# Substitutions in an antibody Fv against a DUF1842 protein

The target is a bacterial DUF1842 domain-containing protein.

Target sequence: MSTQSNLAGAYLAQGTIGNVGMPGAPIVHFSFVVVPSQHKVSGAVQITQATENGNYSGQVTGTLYATGLGNVTQIVAVKGTIHSEGVMPIEIPFEAHLAIDGSWNGTGGFSYANTHVESVPVTSK

Starting Fv, with heavy (HC) and light (LC) chains each numbered sequentially: VH: QITLKESGPTLVKPTQTLTLTCTVSGFSLTDDGVHWIRQPPGKALEWLGVIFHRDYNIYNAAFMSRLTITKDNSKNQVVLTMNNMDPVDTATYYCARPEKGTLFFDYWGQGTLVTVSS VL: DIQMTQSPSSLSASVGDRVTITCKASQDGGNNLAWYQQKPGKAPKLLIYDAKNRITGVPDRFSGSGYGTDFTFTISSLQPEDIATYFCQQTLLLAATFGQGTKLEIK

A model of the two together, with the target as the first chain:
């Protein structure tokens, strides 16, 4: 966790965004390749939610900035297109923002379809 | 075509609150962050903070207790509010935006000199 | 955070001279360094990004080099219009930090 260097080469960050354990809450599962020296983030997201056609997956790209300050040491913003995992897949835009420490723990939010989630935990895997 | 312009008062008394507005053109505040940077006369630039896409703010620790940055996307405006001004806060205040995906600033406002004098 | 130590603080040189300014970063940031020119009463003007890349329109007498912690800015042949303050910025961390600047005058 703290061995991930925001000033060095590429690394993999995995975790969740959401209120894990809250029934019906949408949870974003992410797997990102991070290149801090280029401010780049890219990878996959999978959304799970216990509703009809509540699951989505897709690819995102975006930016990571190391802050150099405080407990929030990294800012991440990603966007992409996700699709439903049902029999009639629908493509929709996805976006997320993370305010996290060097171990990828903190808070974040995301939006897709009619869902807008703010101020939920980001937890590293 | 990207422009930024600071506006607001040029003279503030000690203890008063400074409010500066940055009006932007040529990009969307929903897509890009806007930074505030100041320069005391004859001294180095000091980064104050930034506001991002979802109204998320990161502030320089030295100022975070009295600094607030807000935005109005429909007006293309970013607002700096700094409480409890002191003569040491006399500086030229800039709003700036880095090239997308970078942290080097090639889009600056013209700057506005704010004098804090008792 | 990354502290930027710039030298010299001021410099006087003749037209045609080669001018060299240095910046040291308190930690390794790779090539994440920018150089700015600032004239009195004006906003900074970006000259060089990523340590060595000139912004379009910047004369080729301006150059930069370095990697990691030690960076150099050079004006190969000083011109009268180059009177300004020059300063560096680390571009790795969101909380930008800047060198104190070098005031360049022509004698």
């Amino acid at each position: 966790m703290s061995t991930q260097s925001n000033l060095a080469g590429a690394y993999l960050a995995q975790g969740t965004i959401g209120n894990v354990g809250m029934p019906g809450a949408p949870i974003v599962h992410f797997s990102f390749v991070v290149v801090p020296s280029q401010h780049k983030v890219s990878g996959a997201v999978q959304i799970t939610q216990a509703t009809e056609n509540g699951n989505y997956s897709g690819q995102v790209t975006g930016t990571l900035y190391a802050t150099g300050l405080g407990n929030v040491t990294q800012i991440v913003a990603v966007k992409g297109t996700i699709h439903s995992e049902g029999v009639m897949p629908i493509e929709i835009p996805f976006e997320a923002h993370l305010a996290i420490d060097g171990s990828w723990n903190g808070t974040g939010g995301f939006s897709y379809a009619n869902t807008h989630v703010e101020s939920v935990p980001v937890t590293s895997k | 075509q990207i422009t930024l312009k600071e506006s607001g008062p040029t003279l503030v008394k000690p203890t008063q609150t400074l409010t500066l507005t940055c009006t932007v053109s040529g990009f969307s505040l929903t897509d890009d962050g806007v930074h505030w940077i100041r320069q005391p006369p004859g001294k180095a630039l000091e980064w104050l903070g930034v506001i991002f896409h979802r109204d998320y703010n990161i502030y320089n620790a030295a100022f975070m207790s009295r600094l607030t940055i807000t935005k109005d996307n429909s007006k293309n405006q970013v607002v700096l509010t700094m409480n409890n001004m002191d003569p040491v806060d006399t500086a030229t205040y800039y709003c700036a935006r880095p090239e997308k995906g970078t942290l080097f600033f090639d889009y600056w406002g013209q700057g506005t000199l704010v004098t804090v004098s008792s | 955070d990354i502290q930027m130590t710039q030298s010299p603080s001021s410099l006087s040189a003749s037209v045609g001279d080669r001018v060299t300014i240095t910046c040291k970063a308190s930690q390794d940031g790779g090539n994440n360094l920018a150089w700015y020119q600032q004239k009195p009463g004006k906003a900074p003007k970006l000259l060089i990004y990523d340590a060595k890349n000139r912004i379009t329109g910047v004369p080729d007498r301006f150059s930069g080099s370095g990697y990691g912690t030690d960076f150099t800015f050079t004006i190969s042949s000083l011109q009268p219009e180059d009177i300004a303050t020059y300063f560096c910025q680390q571009t790795l961390l969101l909380a930008a930090t800047f060198g104190q600047g070098t005031k360049l005058e022509i004698k």

All structures and binding outcomes here are computed predictions, not measurements.

## 1. HC Y56I and LC L93F/L94M

Problem: Could HC Y56I and LC L93F/L94M cost the starting binder some of its grip on the target?

Solution: No, the predicted grip tightens. In CDR-H2, HC I56 gives up the tyrosine's contact with target V72, keeps I75 and A99, and adds H97 and L98. In CDR-L3, LC F93 adds target T67, while LC M94 reaches target I75 and retains the backbone hydrogen bond to A66.

Flexible methionine may suit this nonpolar patch, and better packing may outweigh the lost salt bridge between HC R54 and target E95. No substitution can be credited alone, and all three carry forward into the parent, the best design so far.

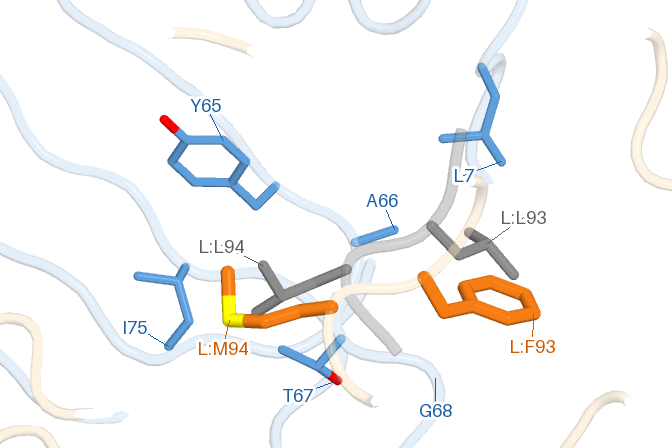
LC L93F/L94M near target Y65, A66, T67, G68 and I75, with old side chains gray, new ones orange and target residues blue. Dashes in these pictures mark polar contacts in a single prediction; some don't hold up in repeat predictions, and the text doesn't count them.

## 2. HC D55G/G101S and LC F93L

Problem: Would HC D55G/G101S with LC F93L make the binder better?

Solution: Probably not; it looks far worse, and the prediction cannot place it reliably. In the parent, HC D55 hydrogen-bonds to target H97 and the S119 backbone, the HC G101 backbone bonds to target Y65, and LC F93 covers target A66 through G68. Glycine removes the aspartate's bonding group, and serine might strain CDR-H3, but the cause is unresolved. The parent stays.

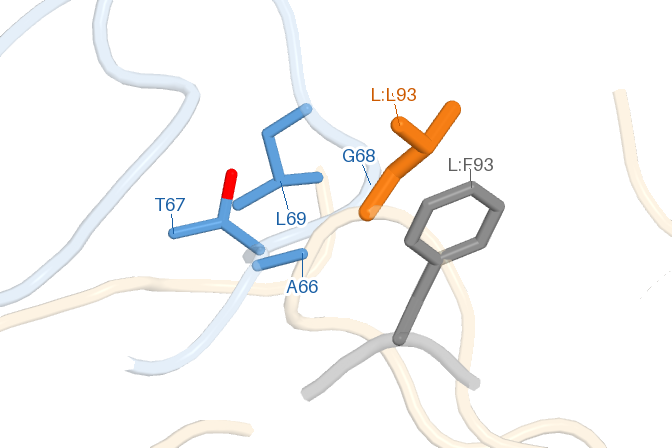
LC F93L, overlaid on the parent's pose, beside target A66, T67, G68 and L69.

## 3. HC R54Y/D55N/T102L

Problem: Would the HC R54Y/D55N/T102L variant outcompete the parent for the target?

Solution: No, it is predicted to lose by a wide margin. HC Y54 trades the arginine's salt bridge to target E118 for contacts with E95 and H97. HC N55 loses the aspartate's hydrogen bonds and finds no lasting partner, while HC 102 only grazes target Y65 either way. The lost polar contacts in CDR-H2 may be responsible. The parent is kept.

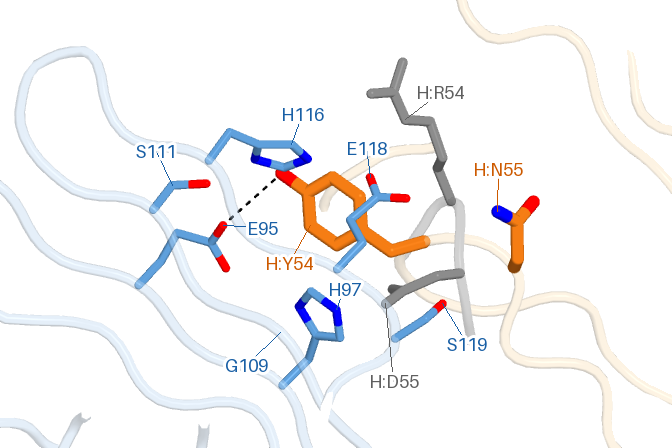
HC R54Y/D55N near target E95, H97, E118 and S119.

## 4. HC F52M/H53Y and LC F93V

Problem: With HC F52M/H53Y and LC F93V, does the variant still hold onto the target as well as before?

Solution: No, its modelled hold is much weaker. HC M52 still meets target Y65 and I75. HC Y53 gains target A77 but loses the histidine's hydrogen bond to H97, and the shorter LC V93 no longer reaches target T67. The binder also shifts on the target, so the loss may reflect overall fit. Nothing carries forward.

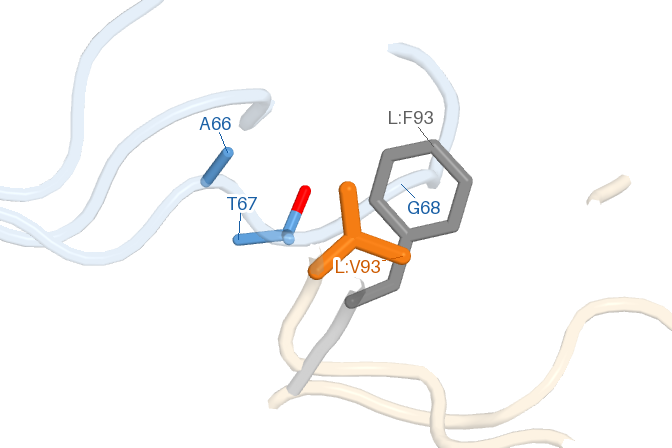
LC F93V beside target A66, T67 and G68.

## 5. HC R54F and LC F93L

Problem: Could HC R54F and LC F93L loosen the binder's grip?

Solution: No, the grip is predicted to tighten. HC F54 gives up the salt bridge to target E118 and lies against I75 and H97, where a nonpolar ring plausibly fits well. LC L93 keeps target A66 and G68 but releases T67. Elsewhere, LC N32 and T91 gain hydrogen bonds to target S37 and H39, respectively, while HC D31 loses its salt bridge to target K79.

This variant becomes the parent. LC F93L also appears in the far worse variant 2, a reminder that a combined result does not grade each substitution.

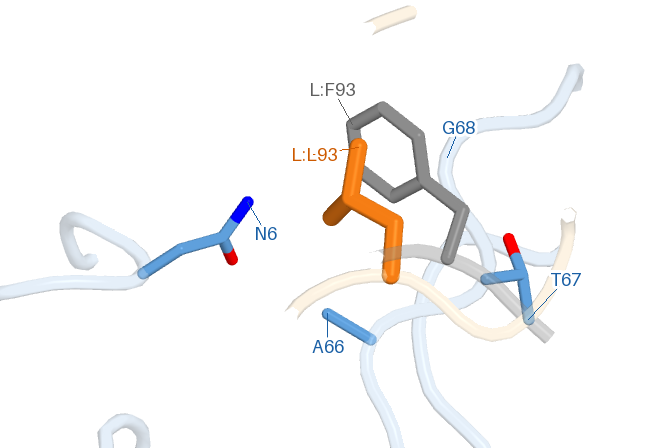
LC F93L near target N6, A66, T67 and G68.

## 6. HC F52L and LC D28I

Problem: Would HC F52L with LC D28I improve the binder?

Solution: Probably not; the prediction is worse. HC L52 keeps target I75 but loses Y65, suggesting that leucine cannot span both as the ring does. In CDR-L1, LC I28 loses the aspartate's contact with target L7, despite being more hydrophobic. LC M94 also slips off target I75. Either substitution could be responsible, and the parent stands.

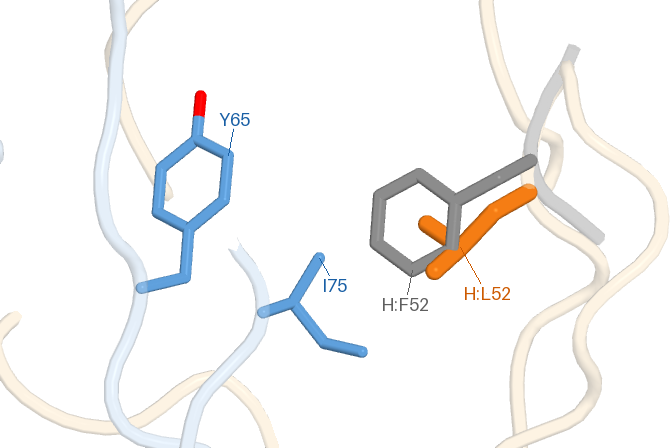
HC F52L beside target Y65 and I75.

## 7. HC F52Y and LC L93Y

Problem: Would a variant with HC F52Y and LC L93Y beat the parent in competition for the target?

Solution: No, it is expected to fall far behind. HC Y52 keeps target Y65 but loses I75, perhaps because its hydroxyl fits poorly near that nonpolar side chain. LC Y93 adds target T67, yet the LC hydrogen bonds to target S37 and H39 disappear. A larger residue can gain a local contact while the interface as a whole suffers. Neither substitution is kept.

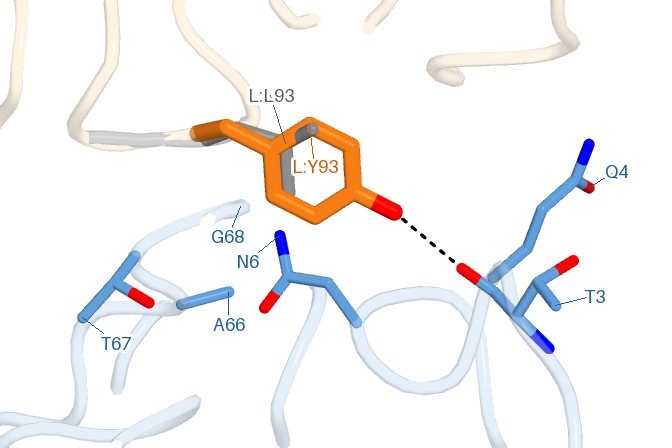
LC L93Y near target N6, A66, T67 and G68.

## 8. HC I58L/L103F and LC G29R

Problem: Does the binder hold on as well after HC I58L/L103F and LC G29R?

Solution: No, it is predicted to hold far less well, with no dependable binding geometry. In the parent, HC I58 nestles against target T67, V72 and I75, HC L103 meets target H39 and Y65, and LC G29 only brushes target L7. Altered branching at HC 58 or added bulk at the other sites could spoil the fit. The parent remains.

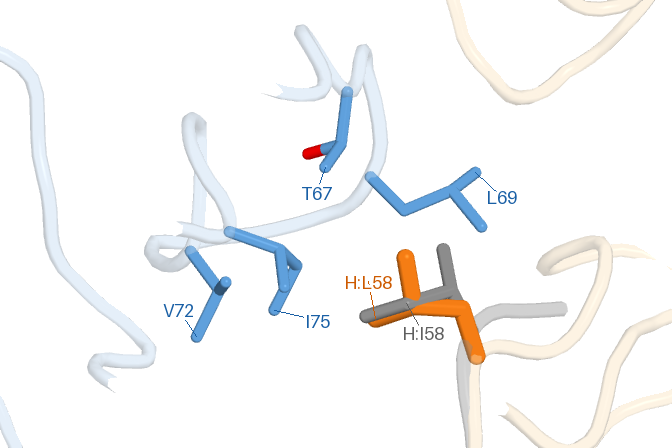
HC I58L among target T67, L69, V72 and I75.

## 9. LC M94Y/A95P

Problem: Could LC M94Y/A95P cost the binder some grip?

Solution: Yes, the computed grip loosens sharply, and the binder's placement becomes uncertain. The parent's LC M94 and A95 pair backbone to backbone with target A66 and T67. Proline lacks an amide hydrogen and restricts the backbone, so it may break this pairing. Tyrosine may also crowd the methionine's place against target Y65, T67 and I75. Both are dropped.

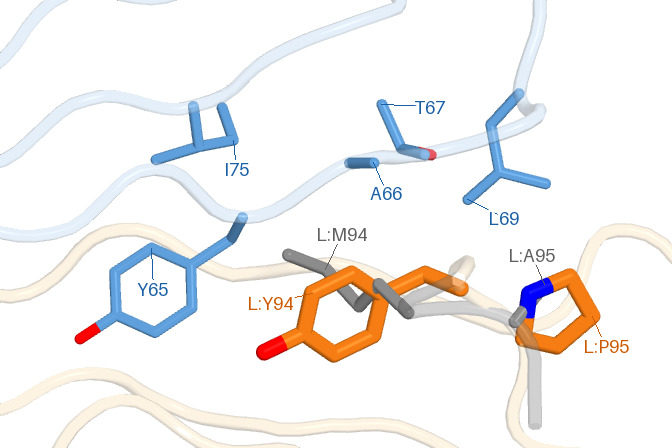
LC M94Y/A95P near target Y65, A66, T67, L69 and I75.

## 10. LC T91A/L93F

Problem: Would LC T91A/L93F make a better binder?

Solution: Probably not; it looks much worse, and no convincing complex is predicted. In the parent, LC L93 rests on target A66 and G68, and LC T91 bonds to target H39 through its backbone, which alanine could in principle also do. Since variant 1 accommodates LC F93, the threonine may help shape CDR-L3, though that comparison involves a different residue at HC 54. The parent is unchanged.

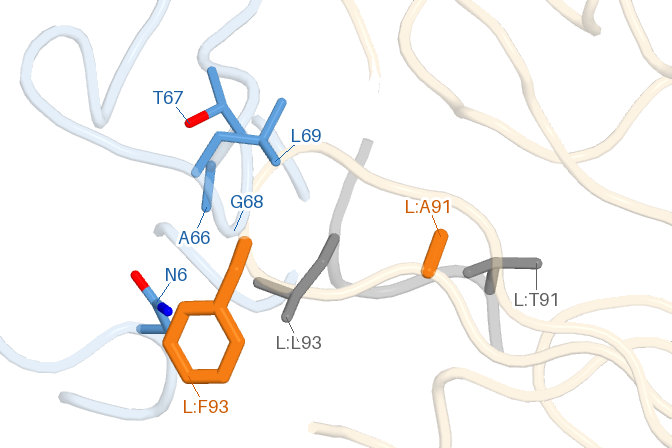
LC T91A/L93F, overlaid on the parent's pose, near target N6 and A66 through L69.

## 11. HC F52Y and LC L92F/M94Y

Problem: Would HC F52Y with LC L92F/M94Y let the variant outcompete the parent?

Solution: No, it is predicted to lose heavily, and its contacts cannot be assigned. The parent's HC F52 and LC M94 both touch target Y65 and I75, while LC L92 touches target L7. Enlarging all three may overfill the interface. Each tyrosine also occurs in an earlier losing variant, but never alone. The parent stays.

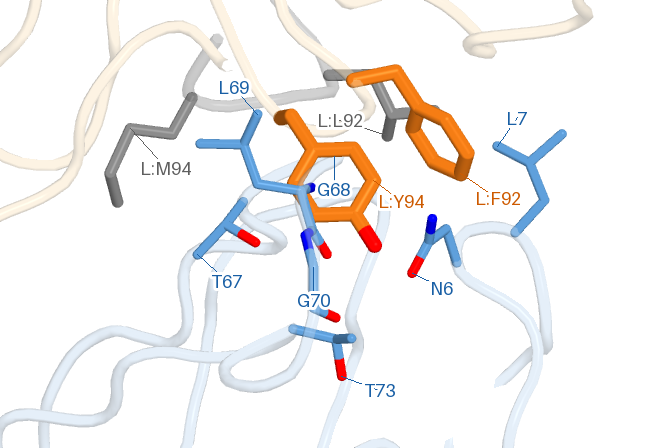
LC L92F/M94Y, overlaid on the parent's pose, near target N6, L7, T67, G68 and L69.

## 12. HC F52W/Y59P and LC T91Q

Problem: Does a variant with HC F52W/Y59P and LC T91Q hold the target as well as the parent does?

Solution: No, its predicted hold is far weaker and its position unclear. Tryptophan may be too large for the HC F52 site against target Y65 and I75. HC Y59 only skims target L69, but proline could distort the strand carrying HC I58. Glutamine might displace the LC T91 backbone from target H39. These possibilities cannot be separated, and none of the substitutions is retained.

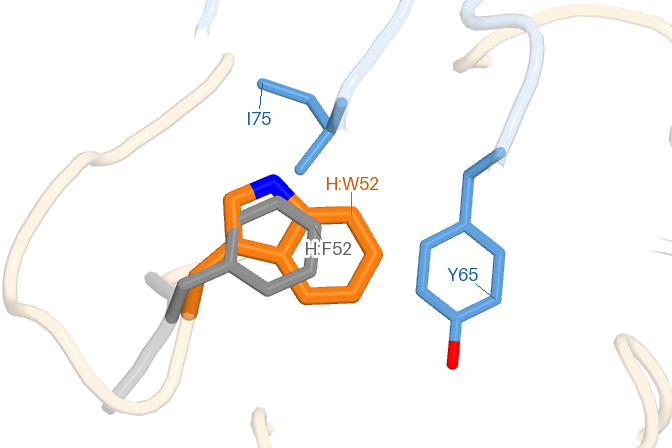
HC F52W, overlaid on the parent's pose, beside target Y65 and I75.

## 13. HC F52I/F54Y

Problem: Could HC F52I/F54Y weaken the grip on the target?

Solution: Yes, the modelled grip loosens. HC I52 keeps target I75 but loses Y65, as leucine does in variant 6. HC Y54 keeps target H97 but exchanges I75 for A77, and HC I58 also loses target I75. Thinner packing over this patch is a likely cause, despite a new hydrogen bond from the HC T102 backbone to target Y65. The parent is kept.

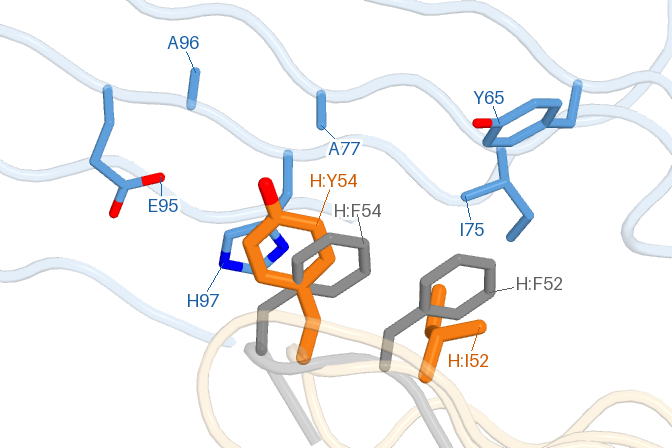
HC F52I/F54Y near target Y65, I75, A77 and H97.

## 14. LC G30S/L92F/M94F

Problem: Would LC G30S/L92F/M94F make the binder better?

Solution: Probably not; it looks far worse, with no trustworthy predicted arrangement. In the parent, LC L92 contacts target L7, LC G30 lies at that residue's edge, and LC M94 fits against target Y65, T67 and I75. Phenylalanine lacks the hydroxyl of the earlier LC Y94 variants, so ring bulk may be a shared difficulty, although accompanying substitutions cloud every case. The parent stands.

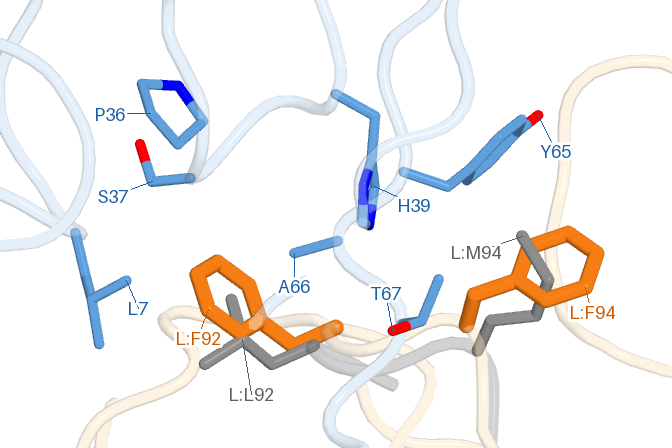
LC L92F/M94F near target L7, H39, Y65, A66 and T67.

## What the predictions favor

The best design is variant 5, which carries HC R54F/Y56I and LC L94M, with LC 93 back at leucine. It is predicted to be far better than the start, and its interface is modelled with moderate confidence.

Final sequence: VH: QITLKESGPTLVKPTQTLTLTCTVSGFSLTDDGVHWIRQPPGKALEWLGVIFHFDINIYNAAFMSRLTITKDNSKNQVVLTMNNMDPVDTATYYCARPEKGTLFFDYWGQGTLVTVSS VL: DIQMTQSPSSLSASVGDRVTITCKASQDGGNNLAWYQQKPGKAPKLLIYDAKNRITGVPDRFSGSGYGTDFTFTISSLQPEDIATYFCQQTLLMAATFGQGTKLEIK

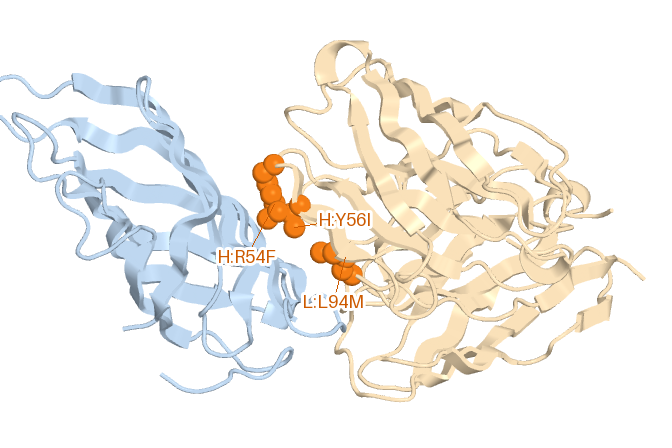
The final complex, with the target pale blue, the binder pale orange and side chains that differ from the start as orange spheres.

The predictions favor close hydrophobic packing around target Y65 and I75. Phenylalanine at HC 52 spans both, and another at HC 54 links target I75 and H97. Branched HC I58 and flexible LC M94 cover target T67 and I75, flanked by HC L103 on target H39 and Y65 and framework HC W47 on target L69. HC I56 is retained, but its own contribution is unclear.

They also favor a CDR-L3 whose backbone can hydrogen-bond to the target: LC T91 to H39, LC M94 to A66, and LC A95 to T67. Leucine suffices at LC 92 against target L7 and at LC 93 against target A66 and G68. From CDR-L1, LC D28 touches target L7 and polar LC N32 bonds to the target S37 backbone.

The disfavored variants replace HC F52 or LC T91, put aromatic rings at LC 92 or 94, or introduce proline at HC 59 or LC 95. Because every variant combines substitutions, these are patterns rather than isolated effects. Together they point toward nonpolar side chains that fit the patch while leaving the backbone pairing intact.